# Molecular recognition of ATP synthase subunit delta by an antibody Fv

The target is ATP synthase subunit delta from the Microgenomates group.

Target sequence: MDENKVAPTIIGVVSSVETNEEQRRKIKDKALQIFDLKSADFRFSVDKTLIGGFVLLYKSMVLDLSIKRKLSEMV

Starting heavy and light chains, each numbered sequentially: VH: QVQLVQSGAEVKKPGESVKVSCKASGYTEPIYYDHWVRQAPGQGLEWMGWIQNFFDEIQYNEKFKGRVTITADKSTSTAYMELSSLRSEDTAVYYCARVANLKQYWGQGTTVTVSS VL: DIQMTQSPSSLSASVGDRVTITCKASQNVGKFLAWYQQKPGKAPKLLISSASTLQSGVPSRFSGSGSGTDFTLTISSLQPEDFATYFCQQSEDNPHTFGQGTKVEIK

Modelled complex:
Amino acid sequence: MDENKVAPTIIGVVSSVETNEEQRRKIKDKALQIFDLKSADFRFSVDKTLIGGFVLLYKSMVLDLSIKRKLSEMV
Amino acid sequence: QVQLVQSGAEVKKPGESVKVSCKASGYTEPIYYDHWVRQAPGQGLEWMGWIQNFFDEIQYNEKFKGRVTITADKSTSTAYMELSSLRSEDTAVYYCARVANLKQYWGQGTTVTVSS
Amino acid sequence: DIQMTQSPSSLSASVGDRVTITCKASQNVGKFLAWYQQKPGKAPKLLISSASTLQSGVPSRFSGSGSGTDFTLTISSLQPEDFATYFCQQSEDNPHTFGQGTKVEIK
């Protein structure tokens, strides 16, 4: 319990399309819930090859919520 | 399904460097981390660092600060780990591992022997 | 660094036995805990991620539980192919660290 730990927690978000402020807020809230965090810094990027949805990156974990992933699973 | 194939075994002298390659073939998830982990004879596993392919971020185990360099060549789907100023205690099997969406894929390991 | 301590360091059990391996972290790692199986001469194989998530293709006799500092891997009915060394690993903080391993011997 080091109260002076200053290293920021950064969650990466790769979305299928450009996101507006409301969409980013919803994604941030979901990411914090998934990783059980009170707060974090976020980094947003776009990868249209995802077709839809987004991918979350945190502490070397990858959570792929994209439509591209779901389609590849239908093999 | 991705397969990771690592470069062959190496025998080195103290003070030299070694660069281990890890080539990915087959389907791979678009966003992943490539980790490097080593295992000395009869010992447990030791994490060396990772490189993240989308943001090109790298993290190192501070134990190896200044001696380890992790890189990737996306055009050849190959990751590299270079360890410099080798010591006898660096004798180990070196593994690459790809982490993507709760899945992991491991290379076969590369034995590096450091002896005088 | 976060120290990961496994118990026991080795054990012998018969086919069909329930096997329990524990892992204790020196600091809270939340659910950022994985379990690996390693057979001689082979790379580690991920069994359990996020403390309790069974990986695809891993038999359902394997299960993981715990959060924070105390974690357990359970094999509900040991099979001959489960002879291996098992490692826990935390990924909450850098450096990621592994336990020293638990060798499971059949018979």

All structures and binding outcomes described here are computed predictions, not measurements.

## Round 1

Heavy I31V and N101I together are expected to reduce affinity. In the starting design, Ile31 in CDR-H1 rests on the target's hydrophobic strand residues Val14, Val55 and Leu57. Asn101 in CDR-H3 pairs backbone to backbone with target Val62, hydrogen-bonds to the Asp64 backbone and lies against Asp64 and Arg69. The variant cannot be placed reliably; either shortening Ile31 or removing the Asn101 amide could be responsible.

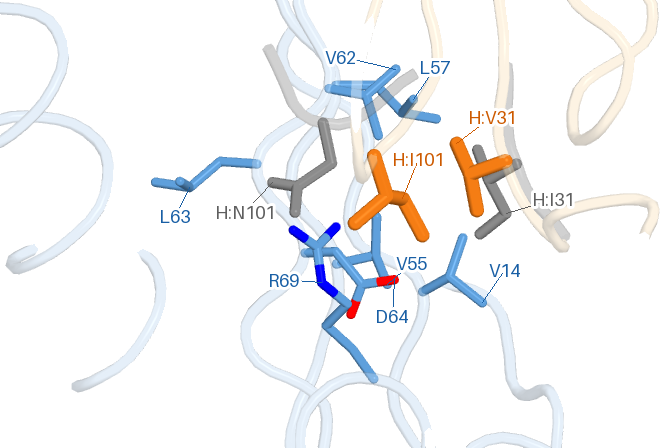
Heavy I31V and N101I are laid onto the earlier pose, with old side chains gray, new ones orange and target residues, including Val14 and Asp64, blue. Only one of the repeated predictions is pictured each time, with dashes for its possible hydrogen bonds; the text counts only contacts that most of the models share.

## Round 2

Heavy Y27R leaves predicted affinity about the same. Tyrosine and arginine alike only graze target Ser72 from this CDR-H1 position, suggesting a peripheral role. Elsewhere, heavy Gln52 replaces heavy Phe55 against target Leu57. The swap is not kept.

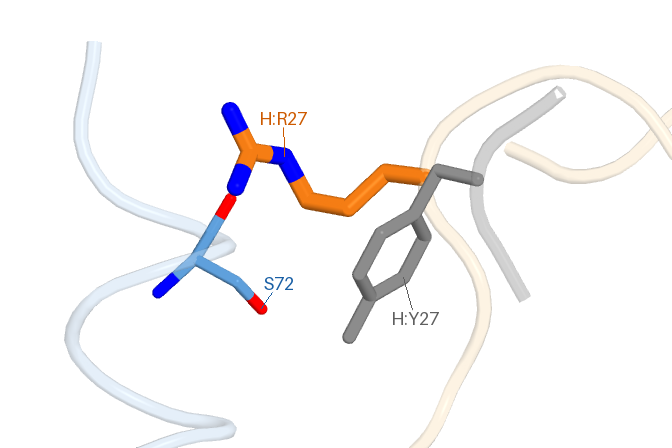
Heavy Y27R is shown with target Ser72.

## Round 3

With heavy F55D, the design comes out behind in the prediction. Phe55 in CDR-H2 covers target Val14, Arg43, Ser45 and Leu57, whereas the variant has no dependable binding pose. A small, charged aspartate probably makes a poor cover for this partly hydrophobic surface, even with Arg43 nearby.

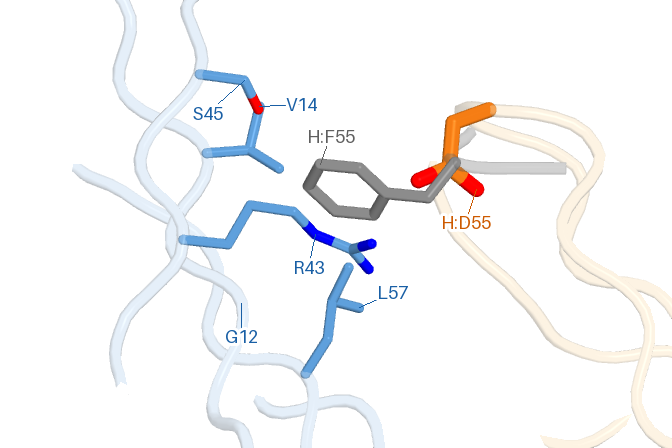
Heavy F55D appears with target Val14, Arg43, Ser45 and Leu57.

## Round 4

Combining heavy A100M and N101L is expected to give a weaker binder. Ala100 only brushes target Val62, while Asn101 hydrogen-bonds to the target's backbone. The new contacts are uncertain. Leucine, like isoleucine, cannot make a side-chain hydrogen bond, though the bulk of methionine may also matter.

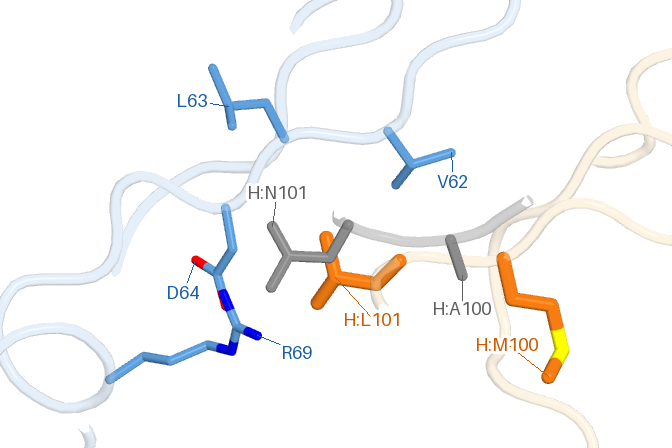
Heavy A100M and N101L are drawn with target Val62, Asp64 and Arg69.

## Round 5

Predicted affinity decreases with heavy F55V, so the starting design remains the running best. No reliable pose emerges to show what becomes of the ring's contacts. Since valine and aspartate both fall short, the site seems to need a broad side chain, with hydrophobicity alone insufficient.

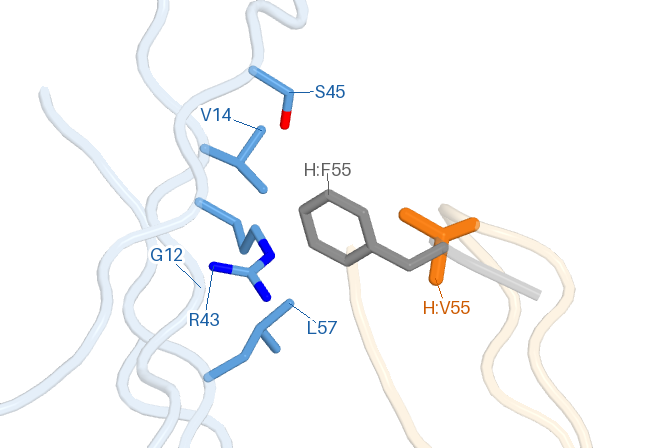
Heavy F55V is shown with target Val14, Arg43, Ser45 and Leu57.

## Round 6

Heavy F54H is expected to enhance affinity greatly and gives a new running best. Phe54 in CDR-H2 lies against target Val14, Ser45 and Asp47. Histidine keeps that packing and adds a hydrogen bond to Ser45. A flat ring with polar nitrogens probably suits this partly polar strand surface better than a hydrocarbon ring does.

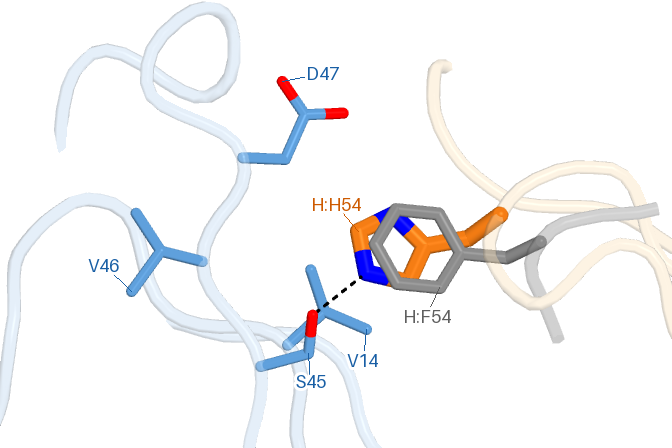
Heavy F54H appears with target Val14, Ser45 and Asp47.

## Round 7

Heavy P30R with H54F comes out far behind in the prediction. Pro30 in CDR-H1 sits against the target's helical Leu50, and the variant cannot be positioned with confidence. Restoring phenylalanine gives up the hydrogen bond to target Ser45. The starting design has a defined pose with that same phenylalanine, so Arg30 probably adds a penalty of its own.

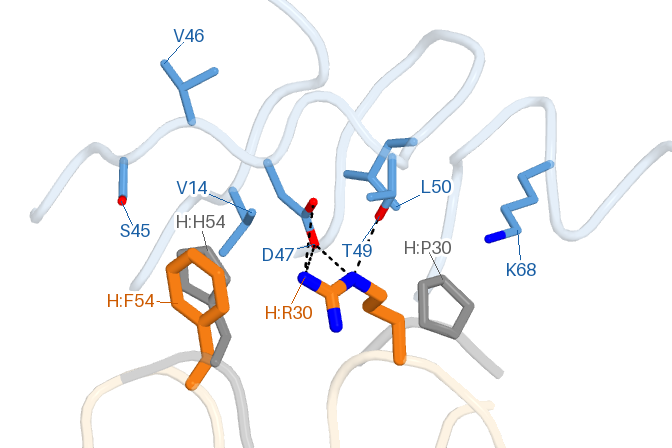
Heavy P30R and H54F are drawn with target Ser45, Leu50 and Lys68.

## Round 8

A design carrying heavy Y33T and light E92W is far inferior by the score. Tyr33 in CDR-H1 spans target Leu57, Ser60 and Val62, but threonine hardly reaches the latter two. In CDR-L3, Trp92 retains the packing and backbone hydrogen bond with target Lys59 but loses glutamate's salt bridge. Either loss could account for the drop.

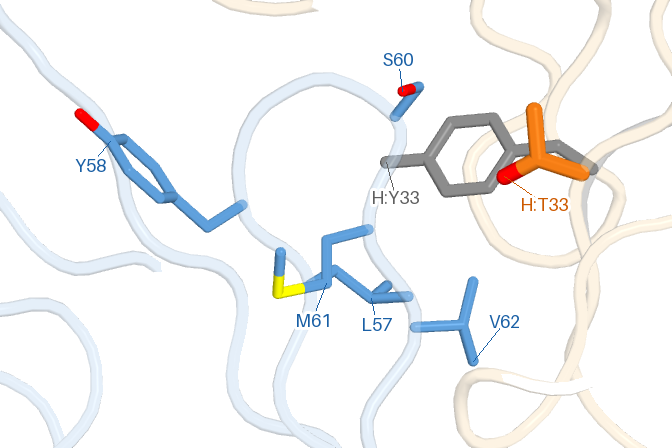
Heavy Y33T is shown with target Leu57, Ser60 and Val62.

## Round 9

Predicted affinity decreases sharply with heavy Y33N. Asparagine hydrogen-bonds to the backbone of target Ser60 but surrenders the ring's packing. Heavy His54 and light Glu92 also stop packing against target Asp47 and Lys59, respectively, and heavy Lys103 approaches the like-charged target Arg69. The new hydrogen bond apparently cannot replace a broad aromatic contact.

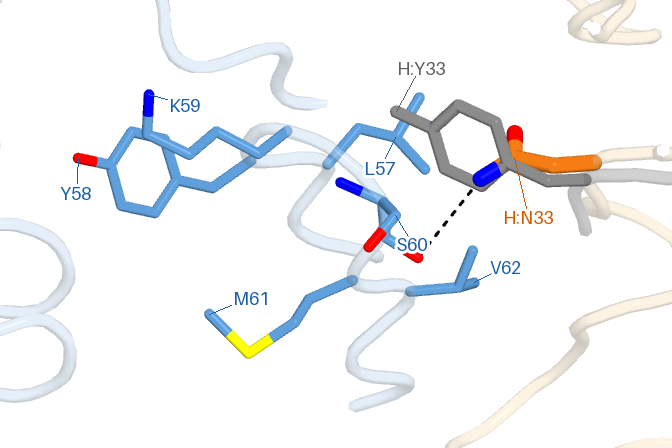
Heavy Y33N appears with target Leu57, Ser60 and Val62.

## Round 10

Heavy W50K and H54M are expected to make a much weaker binder. In CDR-H2, Lys50 exchanges tryptophan's packing against target Ser60 for a hydrogen bond. Met54 holds only target Val14, losing Ser45 and Asp47. Heavy Ile31 gains contact with target Leu50, and heavy Phe55 with Gly12 and Phe44, but this seems too little to offset removing both rings.

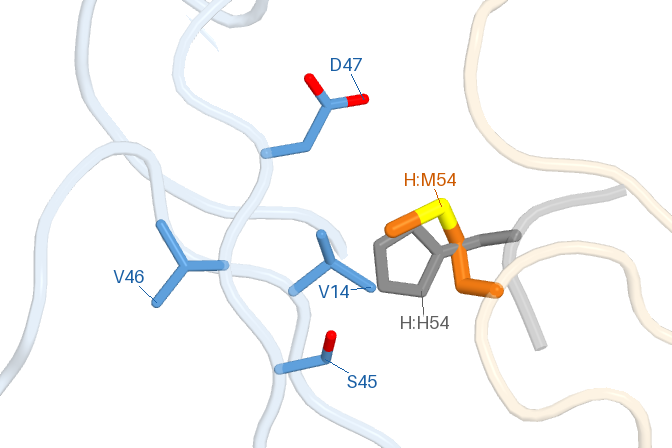
Heavy H54M is drawn with target Val14, Ser45 and Asp47.

## Round 11

The pair heavy Y27F and I31V is inferior by the score. In the running best, Tyr27 leans on target Ser72, a contact phenylalanine does not sustain. Val31 keeps isoleucine's partners, though perhaps less snugly. Heavy His54 also parts from target Asp47, and heavy Phe55 from Leu57. Neither swap can be blamed alone.

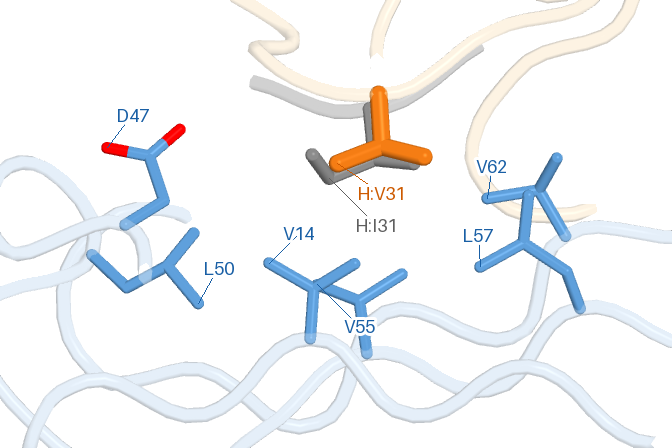
Heavy I31V is shown with target Val14, Val55 and Leu57.

## Round 12

Light F32M comes out roughly level in the prediction and is not kept. Phe32 in CDR-L1 meets target Tyr58, Lys59 and Met61. Methionine retains Lys59 and Met61, while heavy His54 loses target Asp47. An aromatic ring appears dispensable at this light-chain position.

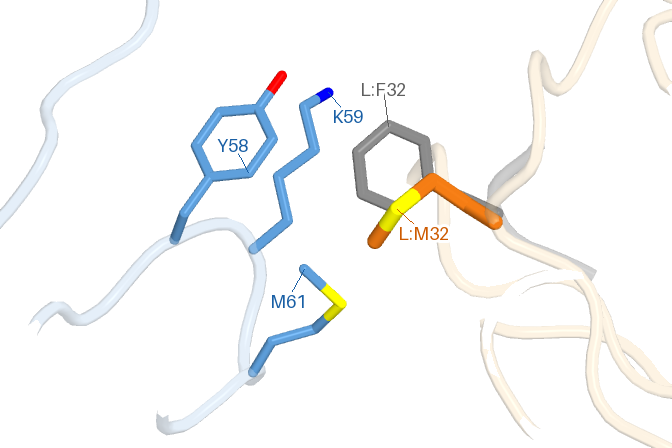
Light F32M appears with target Tyr58, Lys59 and Met61.

## Round 13

With heavy Y27R and light F32L, predicted affinity increases, and both swaps enter the running best. Arg27 has no lasting contact where tyrosine met target Ser72. Leu32 keeps target Lys59 and Met61 but not Tyr58, and light Glu92 stops packing against Lys59. These contacts do not explain the gain. Y27R alone is neutral in round 2, but the background differs, so leucine cannot take sole credit.

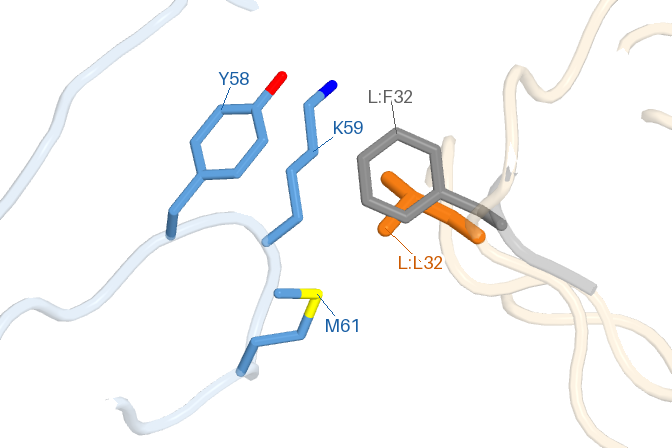
Light F32L is drawn with target Tyr58, Lys59 and Met61.

## Round 14

Heavy P30T with F55W is expected to be a stronger binder and becomes the running best. Thr30 preserves the contact with target Leu50 and adds a hydrogen bond to Lys68. Trp55 covers all of phenylalanine's partners and extends to target Gly12, whose lack of a side chain plausibly leaves room for the larger ring. Either swap, or both, may supply the gain.

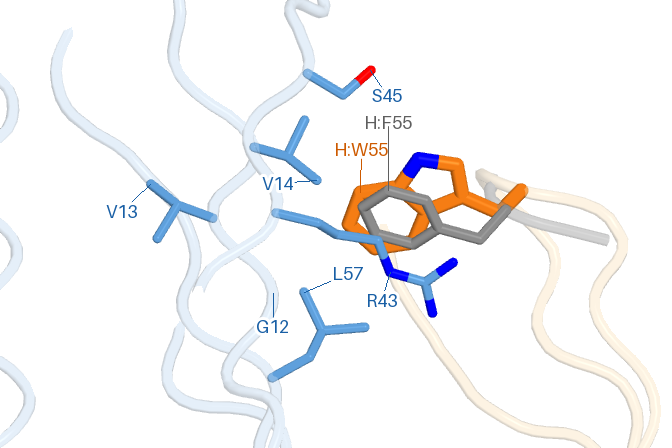
Heavy F55W is shown with target Gly12, Val14, Arg43, Ser45 and Leu57.

## Round 15

Heavy E57W is expected to reduce affinity greatly. Glu57 in CDR-H2 forms a salt bridge with target Arg43, whereas tryptophan settles against target Ala7 and Pro8. The charge pair appears to be worth much more than this added nonpolar contact.

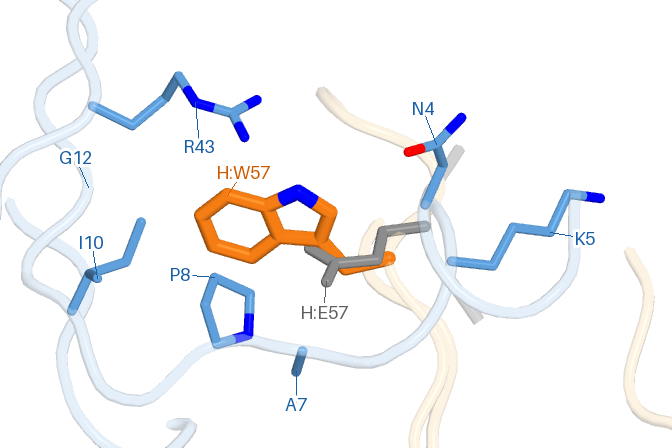
Heavy E57W appears with target Ala7, Pro8 and Arg43.

## Round 16

Heavy Y32D and Y33F put the design far behind in the prediction. Position 32 only skims target Val62 before and after, and Phe33 keeps tyrosine's partners. Nearby, heavy Thr30 loses target Leu50 and Lys68, while heavy Glu29 gains a backbone hydrogen bond to Lys68. This suggests a shift in CDR-H1, which either swap could cause.

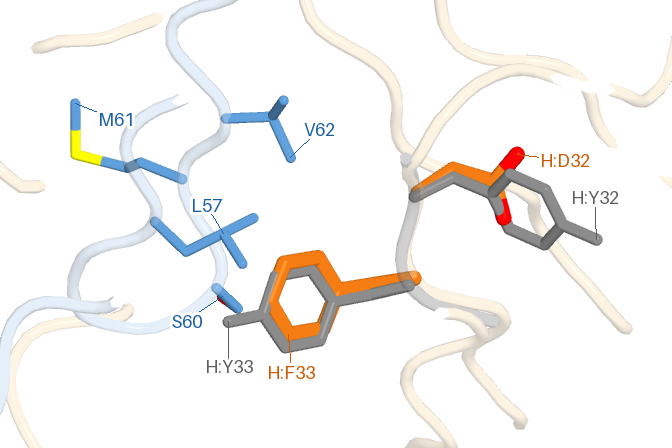
Heavy Y32D and Y33F are drawn with target Leu57, Ser60 and Val62.

## The resulting design

The overall best comes from round 14 and carries heavy Y27R, P30T, F54H and F55W with light F32L. It is expected to be a much stronger binder than the starting design, and its interface is modelled with confidence.

Final sequence: VH: QVQLVQSGAEVKKPGESVKVSCKASGRTETIYYDHWVRQAPGQGLEWMGWIQNHWDEIQYNEKFKGRVTITADKSTSTAYMELSSLRSEDTAVYYCARVANLKQYWGQGTTVTVSS VL: DIQMTQSPSSLSASVGDRVTITCKASQNVGKLLAWYQQKPGKAPKLLISSASTLQSGVPSRFSGSGSGTDFTLTISSLQPEDFATYFCQQSEDNPHTFGQGTKVEIK

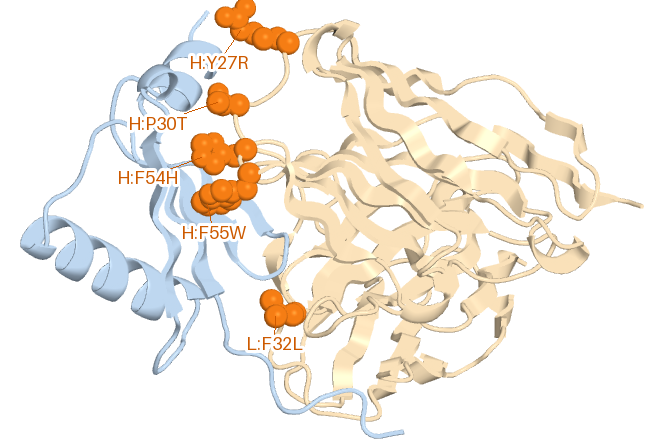
The whole final complex shows the target in pale blue and the binder in pale orange, with side chains that differ from the start as orange spheres.

## What this target wants from a binder

The predictions favor broad side chains over the target's strands around Val14, Leu57 and Val62: isoleucine at heavy 31, tyrosine at heavy 33 and a large aromatic at heavy 55. Beside them, they favor matched polar groups, most clearly heavy His54, which both packs and hydrogen-bonds to target Ser45, and heavy Glu57 opposite target Arg43.

Paired swaps give less direct support for heavy Thr30 near target Leu50 and Lys68, heavy Trp50 against Ser60, heavy Asn101 along the Asp64 backbone, and light Glu92 opposite Lys59. Heavy 27 appears tolerant, and light 32 accepts several hydrophobic side chains, with leucine reaching target Tyr58, Lys59 and Met61 in the final model.

The predictions disfavor small replacements for the rings at heavy 33 and 55, hydrophobic replacements for residues making salt bridges or side-chain hydrogen bonds, and possibly charges at heavy 30 and 32. They favor a new hydrogen bond when the packing around it is preserved.